The target was the dual adapter for phosphotyrosine and 3-phosphoinositide (DAPP1): FWASLGAFLFQLGTKEGYLTKQGGLVKTWKTRWFTLHRNELKYFKDQMSPEPIRILDLTECSAVQFDYSQERVNCFCLVFPFRTFYLCAKTGVEADEWIKILRWKLSQIRKQLDQREGTIRSRSFIFK

The starting binder was a 123-residue nanobody: QVQLVESGGGLVQAGGSLRLSCAASGAIDSIDAFTWFRQAPGKEREFVAAVAAFIDLTTYLPSVKGRFTISRDNAKNTVYLQMSSLKPEDTAVYYCGGVNLSRVTPSNLVNYWGQGTQVTVSS

The two are predicted to dock like this:
């Protein structure tokens, strides 16, 4: 029965589905299969593709925001130091679900970093 | 910190229904999932149900699936366990639990516990 809770908690941190993404160099819109697992957001040409086009490390992502600047609806963006990624979902519900889980993941990463920094500070005090 | 306070327990006849409530307060934004557990005298604490805090995802102990429903009301910061078709073997102290995934360890999946509420189902 503890295994059932563990499986549930593991499932909570994953998501997958198609999103439409703005290209980097040429600003065209392409539909990609996205997967979220642990701290990695990957996208593929389609669901059957064996290799990702790109792996985004969410520890480097600073924000997930609704994006009303596009002529497309249901859009949001992911802010990285090297690039902002613009994504649109097929429906408003789907966009909201992606934003919620991505924001939740960023919150989890921040909590984990704060815990590690506290541990390092304690160890440093001891060695002084 | 997080406080969890259960209520709604009591004595009910077999076949009856009861709704448990778990009021959450404090740093509840840190809670990623809410759980219900139960413990009968002389037995180990048993998982009953869980619900995610931010999406509609639930799971249940097989023996209560179809009889119990876990839900949440985010406006009231309250988690519910609706119990129906109650049986004498459902008699236990019911505990509300909160999970913070950043604090979960292999030996401790639930980070916050309430004090429990007694449910007694008479035959």

The site was largely helical and hydrophobic, with target Trp2, Leu5, Phe8, Leu9 and Leu12 on one helix and Ile101, Trp104, Gln108 and Lys111 on another. The nanobody's framework covered target Trp2 and Leu5, CDR1 met Trp104 and Gln108, and CDR2 and CDR3 each reached both helices. Numbering is sequential along each chain and follows no antibody scheme. All structures and binding effects described here were predicted by a model, and none is an experimental finding.

## Design 1: Val99 and Ser102

With alanine in place of Val99 and valine in place of Ser102, both in CDR3, predicted affinity was essentially unchanged. Ala99 still reached target Leu9. Position 102 traded a backbone hydrogen bond to target Gln108 for packing against Gln108, Lys111 and Gln112, while binder Asp29 gained a backbone hydrogen bond to target Lys111. Gains and losses may have cancelled, and neither substitution was kept.

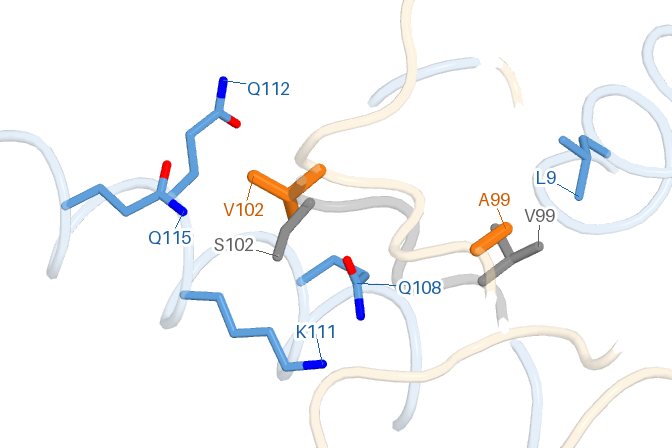
Alanine in place of Val99 and valine in place of Ser102, with old side chains gray, new ones orange, and target Leu9, Gln108, Lys111 and Gln112 blue. Dashes in these pictures mark polar contacts in a single prediction; the text goes by what most predictions agree on, which may be fewer bonds.

## Design 2: Asp32

Histidine in place of Asp32, in CDR1, made the modelled interaction weaker and was dropped. The aspartate had rested against target Trp104 and hydrogen-bonded to both Trp104 and Gln108. The variant could not be placed reliably, but a bulkier ring would plausibly disturb that polar arrangement.

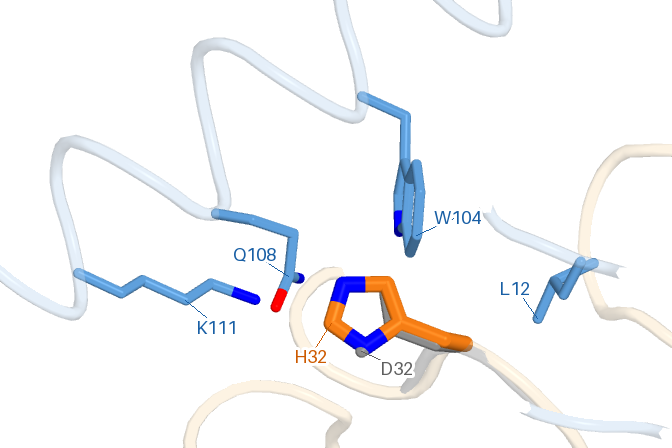
Histidine in place of Asp32, laid onto the earlier design's pose, with target Trp104 and Gln108.

## Design 3: Leu109

Phenylalanine in place of Leu109, in CDR3, scored level with the parent sequence. The ring kept leucine's contacts with target Trp2 and Leu5 and extended to Gly6 and Leu9. There was apparently room for an aromatic group but no advantage in it, so leucine stayed.

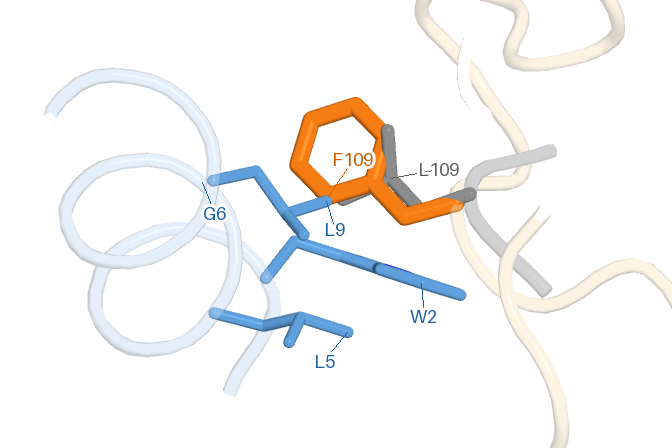
Phenylalanine in place of Leu109, with target Trp2, Leu5, Gly6 and Leu9.

## Design 4: Val51

The modelled interface held steady with alanine in place of Val51, in CDR2. Either residue only grazed target Phe8, which suggested that valine's methyl groups offered the target little. The substitution was not adopted.

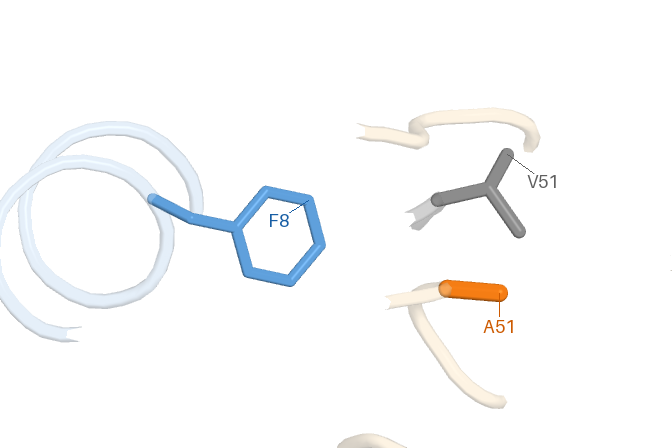
Alanine in place of Val51, with target Phe8.

## Design 5: Ala52

Leucine in place of Ala52, also in CDR2, underperformed in silico and was discarded. Alanine had made only glancing contact with target Phe8 and Leu12, and the leucine variant gave no dependable binding geometry. The space beside those residues may have been too tight for it.

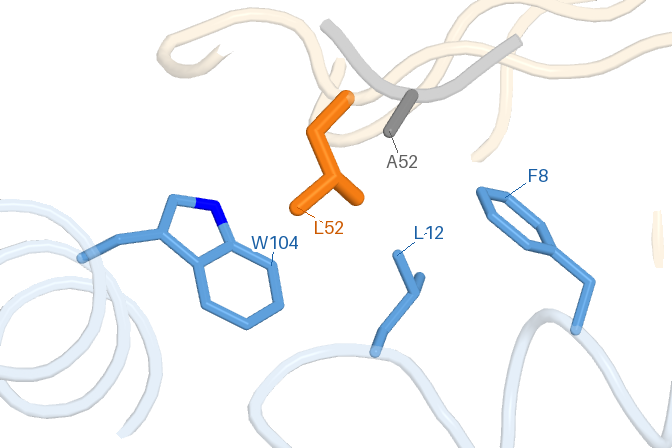
Leucine in place of Ala52, with target Phe8, Leu12 and Trp104.

## Design 6: Thr58

Asparagine in place of Thr58, in CDR2, left predicted affinity about where it was. Both polar residues merely brushed target Phe8, as expected of a peripheral position. A new contact between binder Ile55 and target Lys100 brought no evident benefit, and the parent sequence stood.

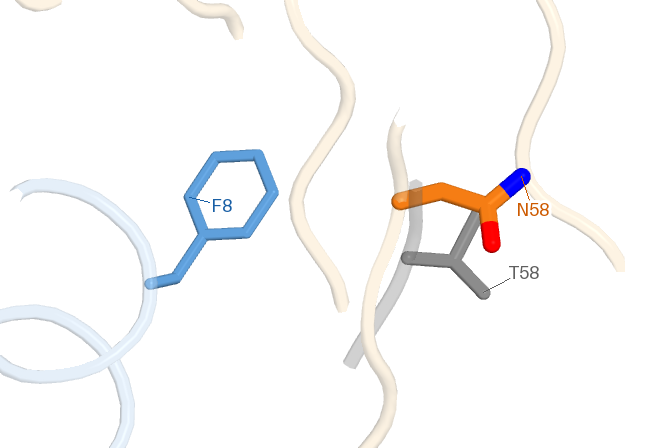
Asparagine in place of Thr58, with target Phe8.

## Design 7: Val51 again

With tyrosine in place of Val51, the modelled interface deteriorated. Valine had scarcely met target Phe8, and the variant's placement was uncertain, so contacts did not explain the result. Since alanine had been tolerated, the large ring may have crowded the nanobody's own structure around CDR2. Valine remained.

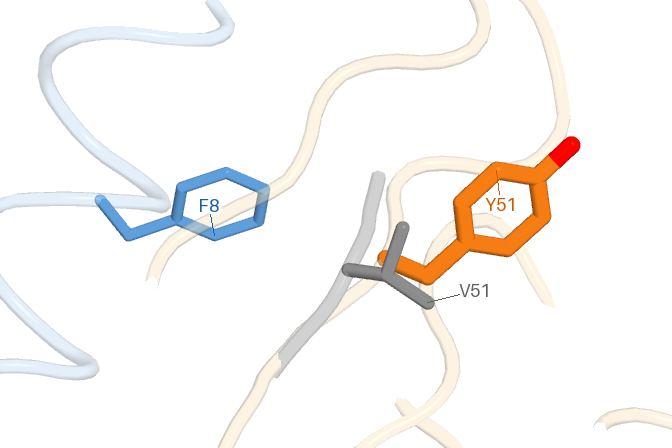
Tyrosine in place of Val51, with target Phe8.

## Design 8: Binder Leu101

Isoleucine in place of Leu101, in CDR3, increased predicted affinity, and this design became the parent sequence. Both isomers lay against target Leu9 and Trp104. The new contacts arose elsewhere: binder Ile55 met target Lys100, binder Leu109 met target Leu9, and binder Ser107 formed a backbone hydrogen bond to target Trp2. Branching nearer the backbone may have adjusted how the loop sat.

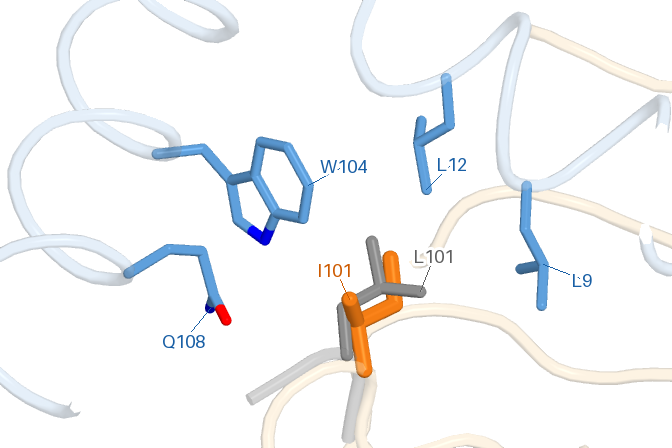
Isoleucine in place of binder Leu101, with target Leu9, Leu12, Trp104 and Gln108.

## Design 9: Phe54 and Val110

Tryptophan in place of Phe54 in CDR2, together with phenylalanine in place of Val110 in CDR3, was far inferior by the score. Phe54 had bridged the helices through target Leu12, Ile101 and Trp104, while Val110 had leaned on target Trp2. No trustworthy complex emerged for the variant. Either enlargement could have overfilled its site, and neither was carried forward.

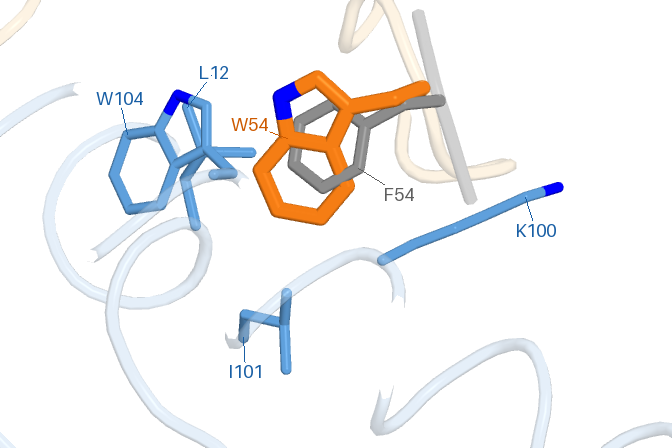
Tryptophan in place of Phe54, with target Leu12, Lys100, Ile101 and Trp104.

## Design 10: Leu57

The modelled interaction got stronger with arginine in place of Leu57, in CDR2. Leucine had lain against target Phe8, Gln11 and Leu12. Arginine preserved the Phe8 contact and hydrogen-bonded to the backbone of target Gln11 and Thr14. Its guanidinium group probably suited the carbonyls exposed where the helix ended.

Nearby, binder Ala52 settled against target Leu12, and binder Ile55 moved from target Leu12 and Lys100 to Glu97 and Ile101. The hydrogen bond from binder Ser107 disappeared. Arg57 joined Ile101 in the parent sequence.

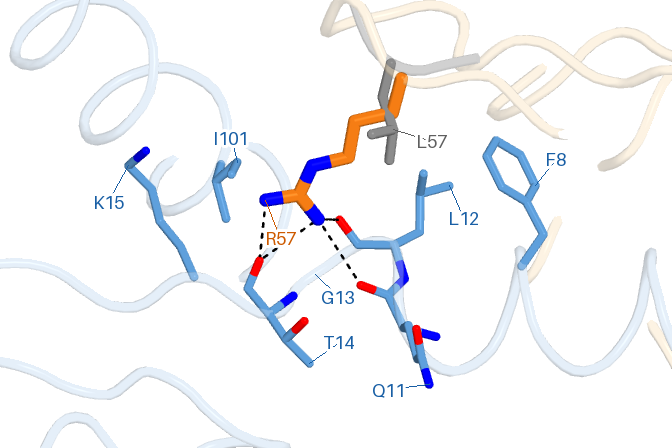
Arginine in place of Leu57, with target Phe8, Gln11, Leu12, Thr14 and Lys15.

## Design 11: Ala52 and Pro106

Tryptophan in place of Ala52 in CDR2 and asparagine in place of Pro106 in CDR3 decreased predicted affinity sharply, and both were rejected. Ala52 had been sitting against target Leu12, whereas Pro106 had no persistent target contact. The variant could not be positioned with confidence. Crowding at position 52 would fit the earlier leucine result, although losing proline's restraint on CDR3 could also have contributed.

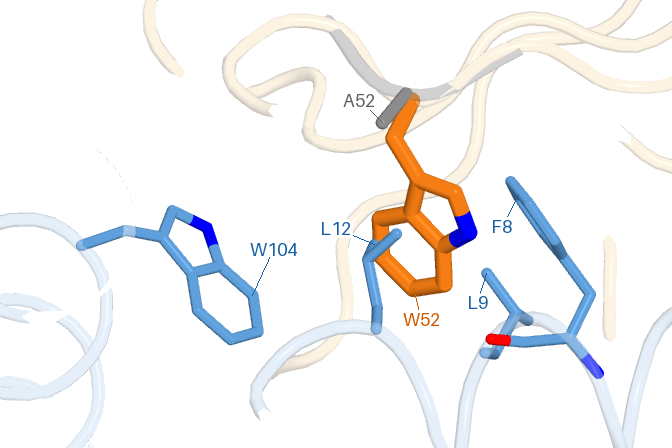
Tryptophan in place of Ala52, laid onto the earlier design's pose, with target Phe8, Leu9, Leu12 and Trp104.

## Design 12: Thr58 and Ser102

A design with tryptophan in place of Thr58 in CDR2 and leucine in place of Ser102 in CDR3 outperformed the parent sequence in silico and replaced it. Trp58, like threonine, hardly touched target Phe8. Ser102 had by then been only loosely engaged, whereas Leu102 packed against target Lys111 and Gln112, presumably along their methylene groups. Binder Asp32 lost its hydrogen bond to target Gln108.

The contacts pointed toward Leu102, but neither substitution was tested alone, and valine had made similar contacts in design 1 without a net gain.

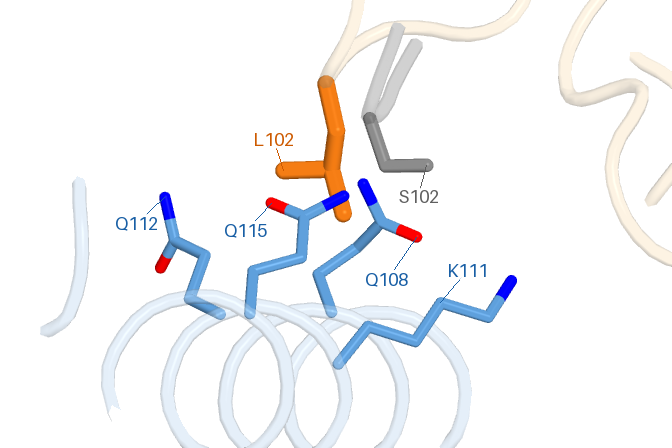
Leucine in place of Ser102, with target Gln108, Lys111, Gln112 and Gln115.

## Design 13: Thr59 and binder Ile101

Isoleucine in place of Thr59 in CDR2, combined with leucine in place of Ile101 in CDR3, made no appreciable difference by the score. Ile59 retained threonine's contact with target Phe8 and added Ser4. Leu101 reached target Leu9 and Trp104, where isoleucine had by then held only Trp104, and binder Thr35 regained target Leu5. The extra packing earned no advantage, so the pair was set aside.

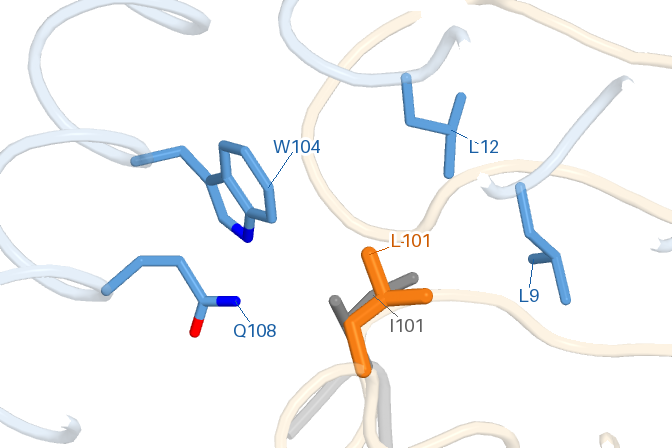
Leucine in place of binder Ile101, with target Leu9, Leu12, Trp104 and Gln108.

## Design 14: Binder Ile101 alone

On its own, leucine in place of Ile101 left the modelled interaction about as strong as before. It again restored the contact with target Leu9, and binder Thr35 again met target Leu5. Isoleucine was retained, although its earlier advantage apparently depended on the surrounding sequence. Comparison with design 13 also suggested that Ile59 had been roughly neutral.

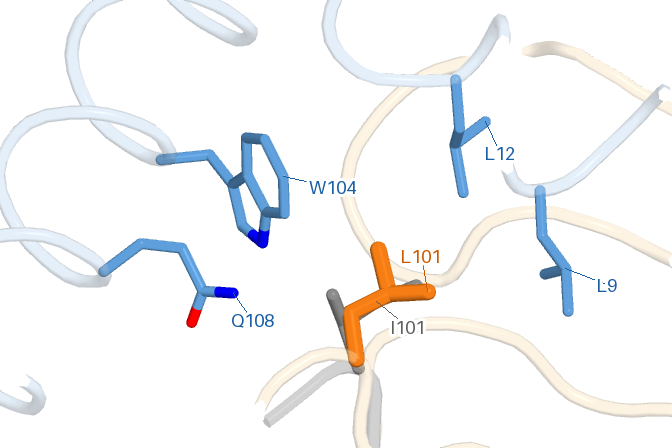
The single substitution of leucine in place of binder Ile101, with target Leu9 and Trp104.

## Design 15: Ser107

Predicted affinity hardly moved with glycine in place of Ser107, in CDR3. Neither residue made lasting contact with the target, so the hydroxyl seemed dispensable. Binder Ile55 lost touch with target Ile101 at no evident cost, and serine was kept.

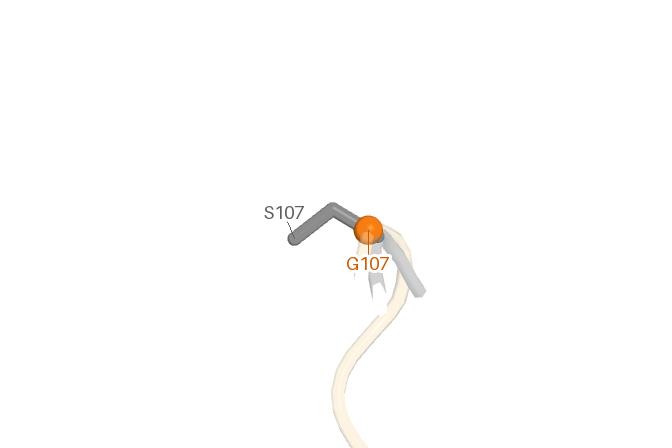
Glycine in place of Ser107, with no target residue close enough to be drawn.

## The final design and the target's preferences

Design 12 was the best overall and far superior to the starting nanobody by the score, with a confidently predicted interface. It carried Arg57, Trp58, Ile101 and Leu102: QVQLVESGGGLVQAGGSLRLSCAASGAIDSIDAFTWFRQAPGKEREFVAAVAAFIDRWTYLPSVKGRFTISRDNAKNTVYLQMSSLKPEDTAVYYCGGVNILRVTPSNLVNYWGQGTQVTVSS

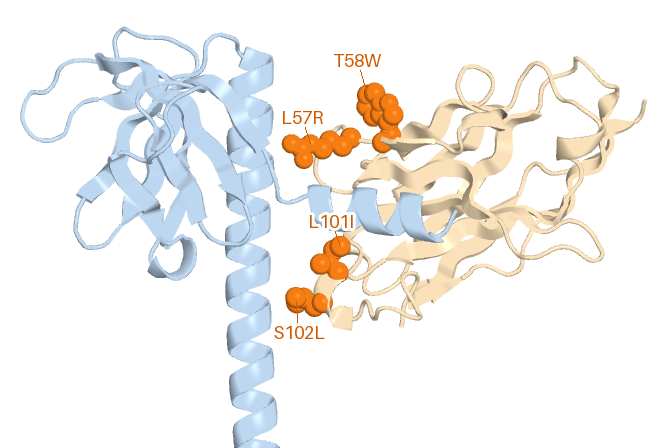
The whole final complex, with the target pale blue, the binder pale orange, and side chains that differ from the start as orange spheres.

The predictions favored broad hydrophobic cover of the two helices. Binder Phe37, Phe47, Leu109 and Val110 covered the patch around target Trp2 and Leu5. Binder Ala50 and Thr59 met target Phe8, and binder Val99 met target Leu9. Phe54 of CDR2 bridged the helices with Ile55 alongside, while either isoleucine or leucine at binder position 101 served against target Trp104.

Around that core, they favored specific polar partners. Binder Asp32 hydrogen-bonded to target Trp104. In the final complex, binder Arg57 bonded to the backbone of target Gln11, Leu12 and Thr14 and formed a salt bridge with Glu97, despite the like charge of target Lys15 nearby. Binder Leu102 and Trp58 were favored as a pair.

The predictions argued for keeping binder positions 51 and 52 small, and for avoiding histidine at 32 and the joint enlargement of 54 and 110. Extra hydrophobic bulk at 59 or 109 was tolerated, but those added contacts did not raise predicted affinity.